# Fitting a minibinder to the ATP synthase epsilon chain

A phenylalanine juts from a beta strand of the *Synechococcus* sp. ATP synthase epsilon chain, with leucines and a loop proline nearby and charged residues around them. This patch is the target site for an 83-residue helical minibinder. Every structure and binding effect described here is computed, not measured.

Target sequence: MTLMVRVITPDRTVWDAPSEEVILPATSGQLGILTGHAPLLTAIGNGVMRVKADGKWLAIAVMGGFAEVENNEVTVLVNRAERGEKVDKAAAQALLDEASKVLNTSSDKQERLQAKLDQQRARALIQAAEMGSKTGS

Starting binder: SAQEELQELFSELVDVPFNQPPSVKAYEKMLDLVDRMLKLLDKMEGNYKYIYKFLKKLKKQFKKEKKEVKEYNKKYGPVPGDQ

Here is the predicted structure of the unmutated complex.
Amino acid sequence: MTLMVRVITPDRTVWDAPSEEVILPATSGQLGILTGHAPLLTAIGNGVMRVKADGKWLAIAVMGGFAEVENNEVTVLVNRAERGEKVDKAAAQALLDEASKVLNTSSDKQERLQAKLDQQRARALIQAAEMGSKTGS
Amino acid sequence: SAQEELQELFSELVDVPFNQPPSVKAYEKMLDLVDRMLKLLDKMEGNYKYIYKFLKKLKKQFKKEKKEVKEYNKKYGPVPGDQ
Repeated sequence: MTLMVRVITPDRTVWDAPSEEVILPATSGQLGILTGHAPLLTAIGNGVMRVKADGKWLAIAVMGGFAEVENNEVTVLVNRAERGEKVDKAAAQALLDEASKVLNTSSDKQERLQAKLDQQRARALIQAAEMGSKTGS
Repeated sequence: SAQEELQELFSELVDVPFNQPPSVKAYEKMLDLVDRMLKLLDKMEGNYKYIYKFLKKLKKQFKKEKKEVKEYNKKYGPVPGDQ
């Protein structure tokens, strides 16, 4: 038996394939899902999820949402998602640089909060791209 | 567009648990957002069946958790978000 794994945003399907294992960035830490996992519905944070398909690990950057596990089906509904190999690393680096600039120059609480969120997003994208370019198990 | 509205509602939904602790007020906001998303999806047939199903499960879970916080508030006094 395998998992059926689906990663979606409100506007598109990012991943939809059988998988051997999924690792999710749950709010409590990394959560590993194998076939036979008990039913679960949990929030997930900004970070990188990993999917093992055809013996190979893929990385998907995700930006906040929820994951549901039931009957060997894993559905991940998130605000944004991008497969690591499709990440525009230059754009992600530019986002990181701009967020860092705001954190270095702004004393506005709201601007600093948004910059920290942008920093988390950029780091997730860069990490997924680095994992995706290696495509190792 | 309906698609843009759906995405805005989901972003608001996701932000609730990051910006405030669990409370009856937080769950009521999340349930309102889910209900608005479900209404929008009723008019957007097709490729949204997984999102629709997912939102229905979230609604059920949020109702259960809201009830648990209500019981906690009655027994131990209101959590910070309900004061």

That phenylalanine is the target's F66, and the starting binder surrounds it with F10 and L13 from helix 1 and F54, L58 and F62 from helix 3. Helix 1 also runs along the target's P10 loop, while helix 3 reaches the target's R6, E68 and E70. Each mutant is made from, and compared with, the working design, meaning the best binder so far.

## 1. Y to R at position 50

Changing Y to R at position 50, in helix 3, leaves predicted binding about the same. The tyrosine lies against target R6 and hydrogen-bonds to it. Arginine puts a second positive charge beside R6 but also forms a salt bridge with target D16, so repulsion and attraction may cancel. The working design keeps Y50.

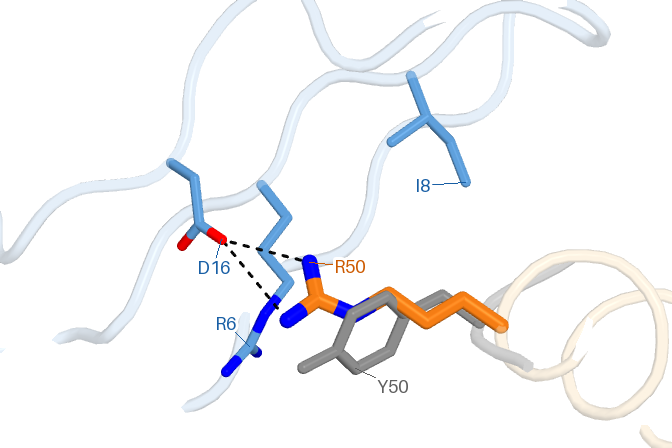
Y to R at position 50, with the old side chain in gray, the new one in orange and target R6, I8 and D16 in blue. In every panel, a dashed line is a polar contact in that particular model; some don't hold up in repeat predictions, and the text doesn't count them.

## 2. L to S at position 13

The mutant with L to S at position 13 is predicted to bind far worse. Leucine reaches from helix 1 onto target F66, whereas serine only grazes G65 and F66. A short, polar side chain probably leaves the ring poorly covered, and a new contact from binder M30 to F66 does not make up the loss. Leucine stays.

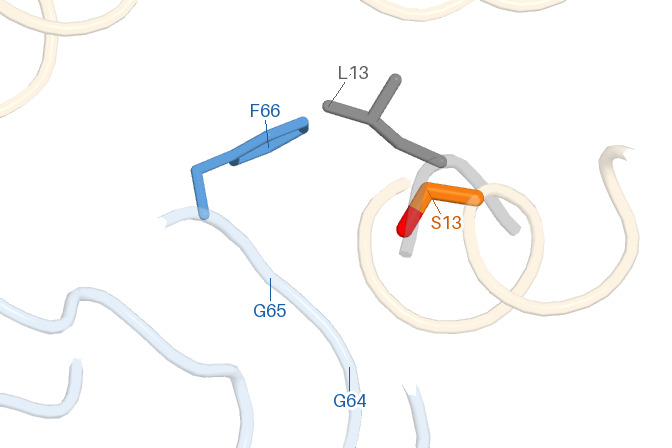
L to S at position 13 near target G64, G65 and F66, with the old binder laid onto the new pose.

## 3. F to Y at position 54

F to Y at position 54 is computed to be strongly unfavorable and is discarded. This helix 3 phenylalanine touches target L41, F66, A67, E68, T75 and L77. Tyrosine loses L41 and A67, and contacts along helix 1 shift too. The likely difficulty is the added hydroxyl, which needs both room and a hydrogen-bond partner in a closely packed spot.

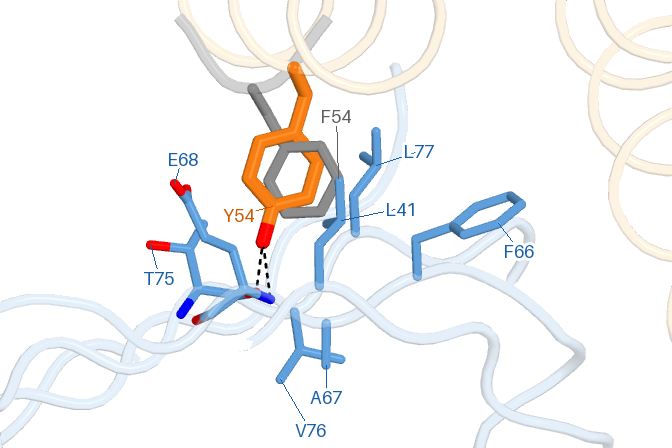
F to Y at position 54 among target L41, F66, A67, E68, T75 and L77.

## 4. L to D at position 6

With L to D at position 6, predicted binding is far worse. The helix 1 leucine rests against the nonpolar ring of target P10. The mutant cannot be placed reliably on the target, so its contacts are unknown, but burying a carboxylate against proline would plausibly be costly. L6 is retained.

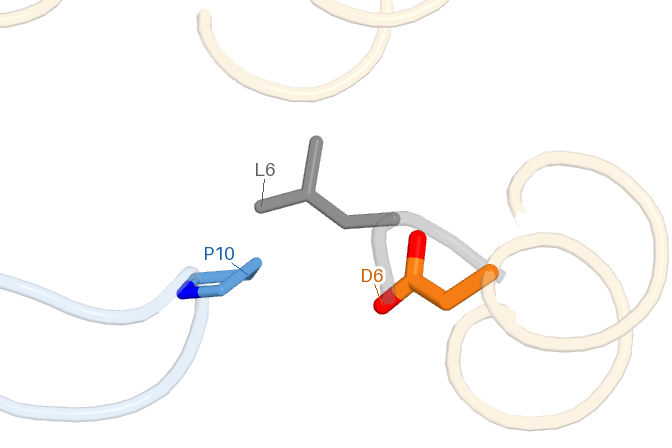
L to D at position 6 beside target P10, with the mutant laid onto the earlier design's pose.

## 5. I to K at position 51

Mutating I to K at position 51 is computed to be unfavorable, so isoleucine remains. From helix 3, it bridges target P10 and L77. Lysine keeps P10 but trades L77 for I8. Its flexible, charged side chain seems a poorer match for this hydrophobic surface than a compact, branched one.

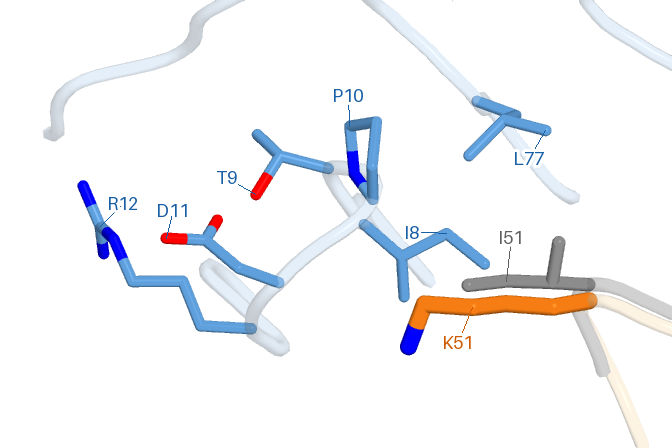
I to K at position 51, shown with target I8, P10 and L77.

## 6. F to V at position 10

The binder is predicted to bind worse with F to V at position 10. Phenylalanine spreads from helix 1 across target P10, F66, L77, V78 and N79, of which valine reaches only N79. Binder S11 also loses its hydrogen bond to N79. Valine is presumably too small to fill the space, and it is not adopted.

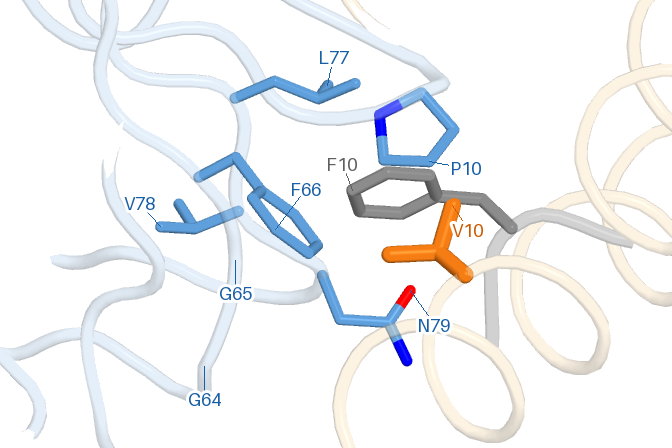
F to V at position 10 facing target P10, F66, L77, V78 and N79.

## 7. F to M at position 62

F to M at position 62, in helix 3, is computed to be unfavorable. Both side chains touch target F66, so the contacts do not explain the difference. The working design is unchanged.

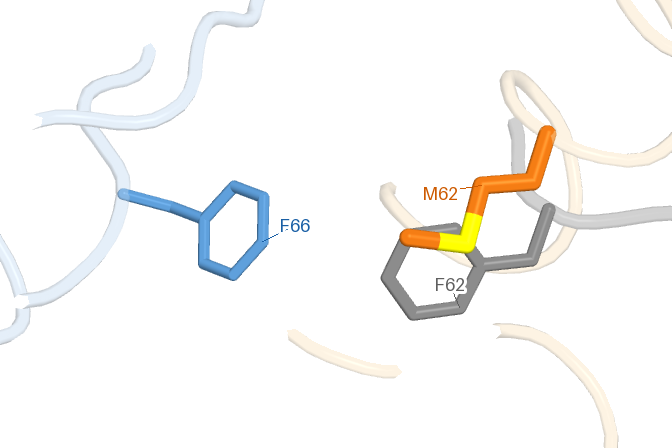
F to M at position 62 next to target F66.

## 8. Q to R at position 7

Predicted binding hardly moves with Q to R at position 7, in helix 1. Glutamine leans on target P10, while arginine instead forms a salt bridge with target D11. Meanwhile, binder Q3 leaves D11 and binder S11 loses its hydrogen bond to target N79. The gain may simply offset the losses, and the mutation is not kept.

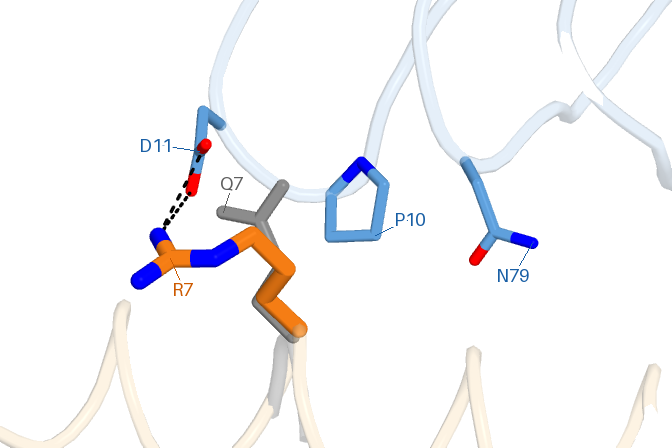
Q to R at position 7 with target P10, D11 and N79.

## 9. F to L at position 62

F to L at position 62 is computed to be roughly neutral. Leucine gives up phenylalanine's contact with target F66 and finds no lasting replacement, while binder Q7 gains a hydrogen bond to the backbone of target N79. Since methionine keeps the F66 contact and fares worse, that contact alone seems not to decide the outcome here. F62 stays.

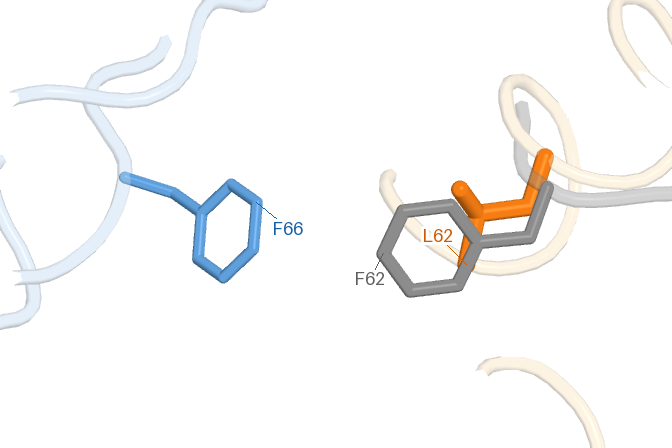
F to L at position 62 next to target F66.

## 10. L to Q at position 13

A mutant carrying L to Q at position 13 is predicted to bind far worse and is set aside. It has no dependable modelled position on the target, so what replaces leucine's contact with target F66 is unknown. Glutamine is longer than serine yet also does badly, suggesting that this site needs nonpolar character as well as reach.

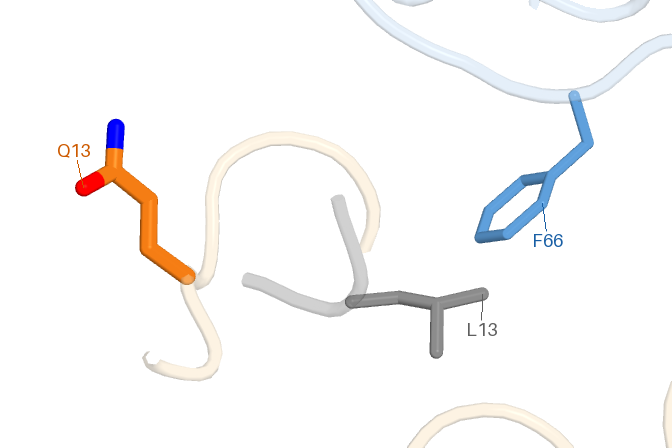
L to Q at position 13 near target F66, with the mutant laid onto the earlier design's pose.

## 11. L to T at position 58

Changing L to T at position 58 worsens predicted binding. Both residues touch target L41 and F66, but in the mutant, binder F10 loses F66 and binder Q3 loses target P10 and D11. Threonine is smaller, more polar and less suited to a helix, so it may seat helix 3 less snugly. Leucine is kept.

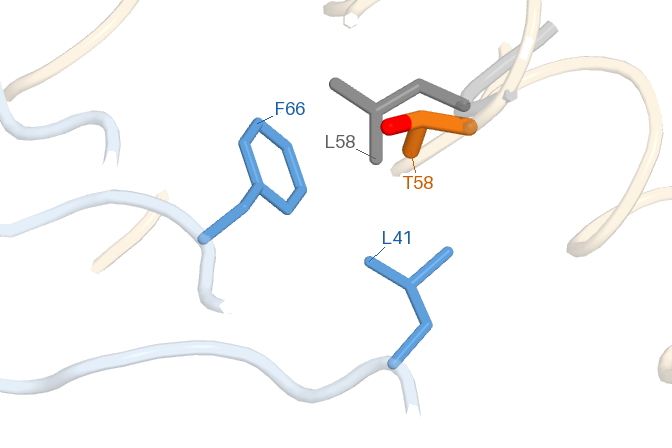
L to T at position 58 against target L41 and F66.

## 12. Y to D at position 50

Y to D at position 50 makes little computed difference. A salt bridge to target R6 replaces tyrosine's hydrogen bond and packing with the same residue. Charge pairs near water often gain little overall, because both partners must shed some solvent, which may explain the even trade. Tyrosine remains.

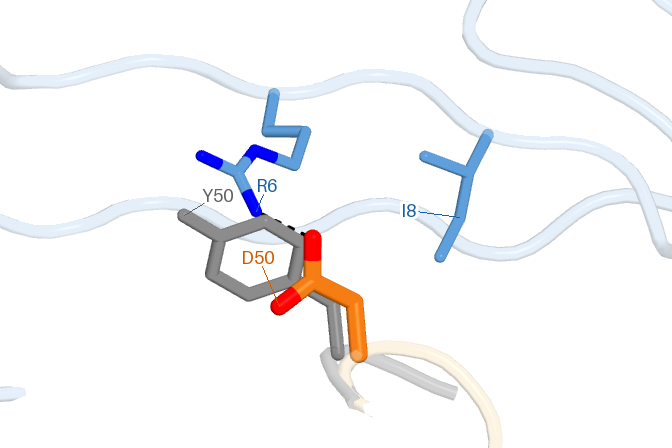
Y to D at position 50 with target R6 and I8.

## 13. Q to A at position 7

With Q to A at position 7, the binder is predicted to bind better, and this mutant becomes the working design. Alanine touches target P10, as glutamine does, and the hydrogen bond from binder S11 to target N79 disappears. No new contact explains the gain. Alanine may help by favoring the helix and meeting the proline without a flexible polar side chain to immobilize.

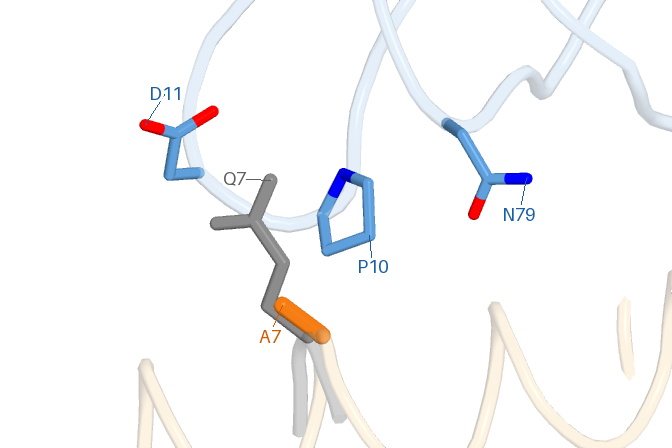
Q to A at position 7 with target P10, D11 and N79.

## 14. F to L at position 54

F to L at position 54 is computed to be favorable and joins A7 in the working design. Of the ring's broad set of target contacts, leucine keeps only L77, and binder I51 also loses target P10. These losses do not account for an improvement. Taken with the tyrosine mutant, the result hints that a smaller, wholly nonpolar side chain fits this space more comfortably.

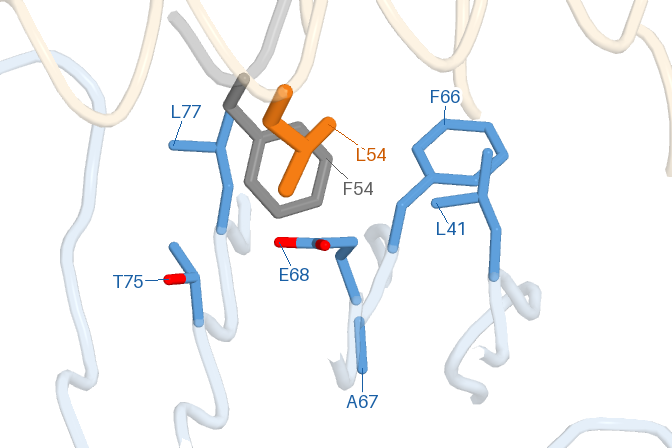
F to L at position 54 among target L41, F66, A67, E68, T75 and L77.

## 15. Y to H at position 50

Predicted binding is essentially unchanged by Y to H at position 50. Like tyrosine, histidine lies against target R6 and hydrogen-bonds to it, so one polar ring apparently stands in for the other. The mutation is not carried forward.

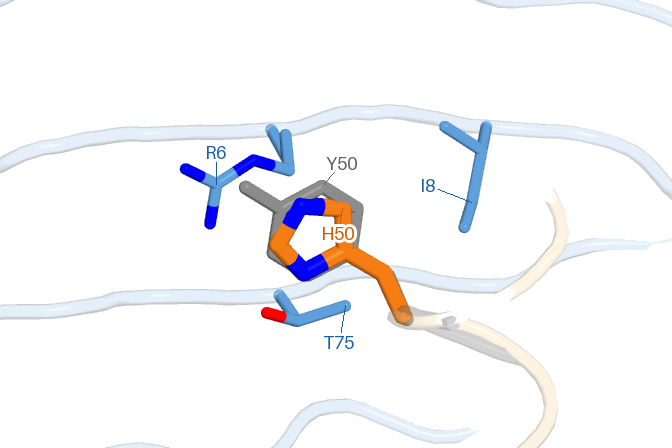
Y to H at position 50 with target R6, I8 and T75.

## 16. K to G at position 53

K to G at position 53 is computed to be about neutral. This helix 3 lysine only brushes target E68 and E73, and glycine makes no persistent contact. There is probably little interaction to lose, and glycine's tendency to loosen helices brings no evident penalty. K53 stays.

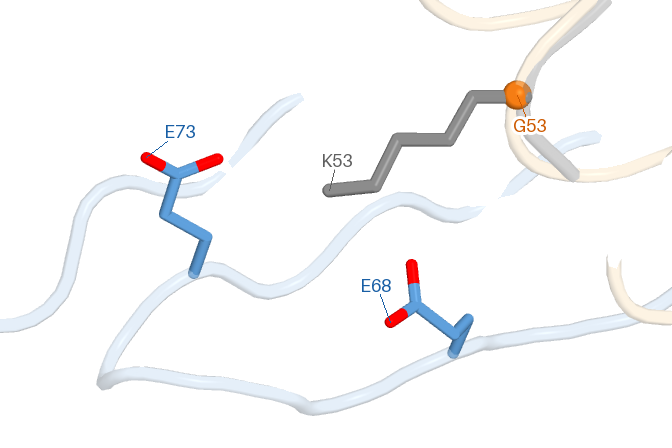
K to G at position 53 near target E68 and E73.

## 17. P to Y at position 17

The mutant with P to Y at position 17 is predicted to bind better and becomes the working design. The helix 1 proline has no stable hold on the target, whereas tyrosine lies against target A43 and F66. In addition, binder F18 gains target I44, and binder L54 gains F66. The benefit may come from the new ring's packing, from freeing the helix of a proline, or from both.

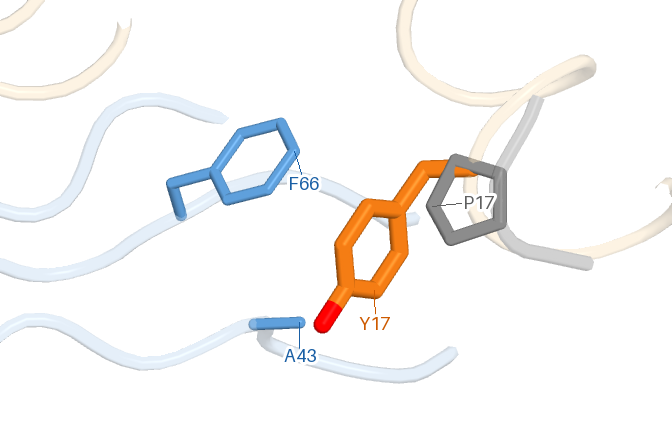
P to Y at position 17 beside target A43 and F66.

## The resulting design

The best design combines Q to A at position 7, P to Y at position 17 and F to L at position 54. It is predicted to bind far better than the starting binder, and its interface is modelled with confidence.

Final binder: SAQEELAELFSELVDVYFNQPPSVKAYEKMLDLVDRMLKLLDKMEGNYKYIYKLLKKLKKQFKKEKKEVKEYNKKYGPVPGDQ

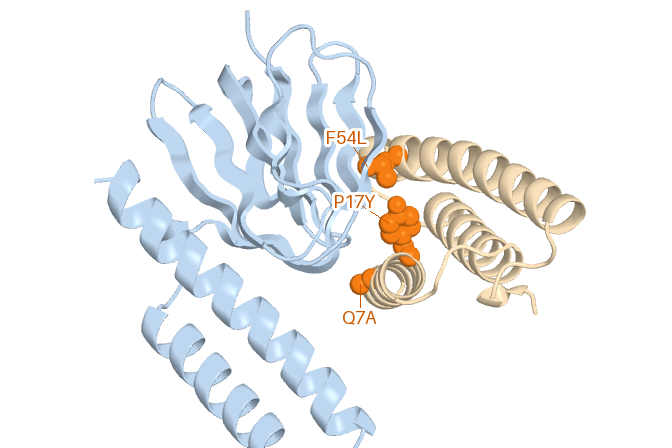
The whole final complex, with the target in pale blue, the binder in pale orange and side chains that differ from the start as orange spheres.

## What this target wants from a binder

The predictions favor hydrophobic cover over target F66, L41, L77 and P10. On binder helix 1, that means leucines at positions 6 and 13, a large ring at 10 and a small alanine at 7. Tyrosine at 17 extends the cover to target A43, alongside binder F18, which touches target T27, A43, I44 and G45.

On helix 3, the predictions favor aliphatic side chains: I51, L54 and L58. In the final model, binder L54 meets target F66, E68, T75 and L77. Position 62 accepts phenylalanine or leucine. Binder K57 forms salt bridges with target E68 and E70, although no mutant tests their value. Positions 50 and 53 tolerate the substitutions tried, and new salt bridges from positions 7 and 50 bring no clear predicted gain.

The predictions argue against polar or charged replacements at binder positions 6, 13, 51 and 58, and against valine at 10, tyrosine at 54 and methionine at 62. Overall, they favor nonpolar side chains sized to their place on the target.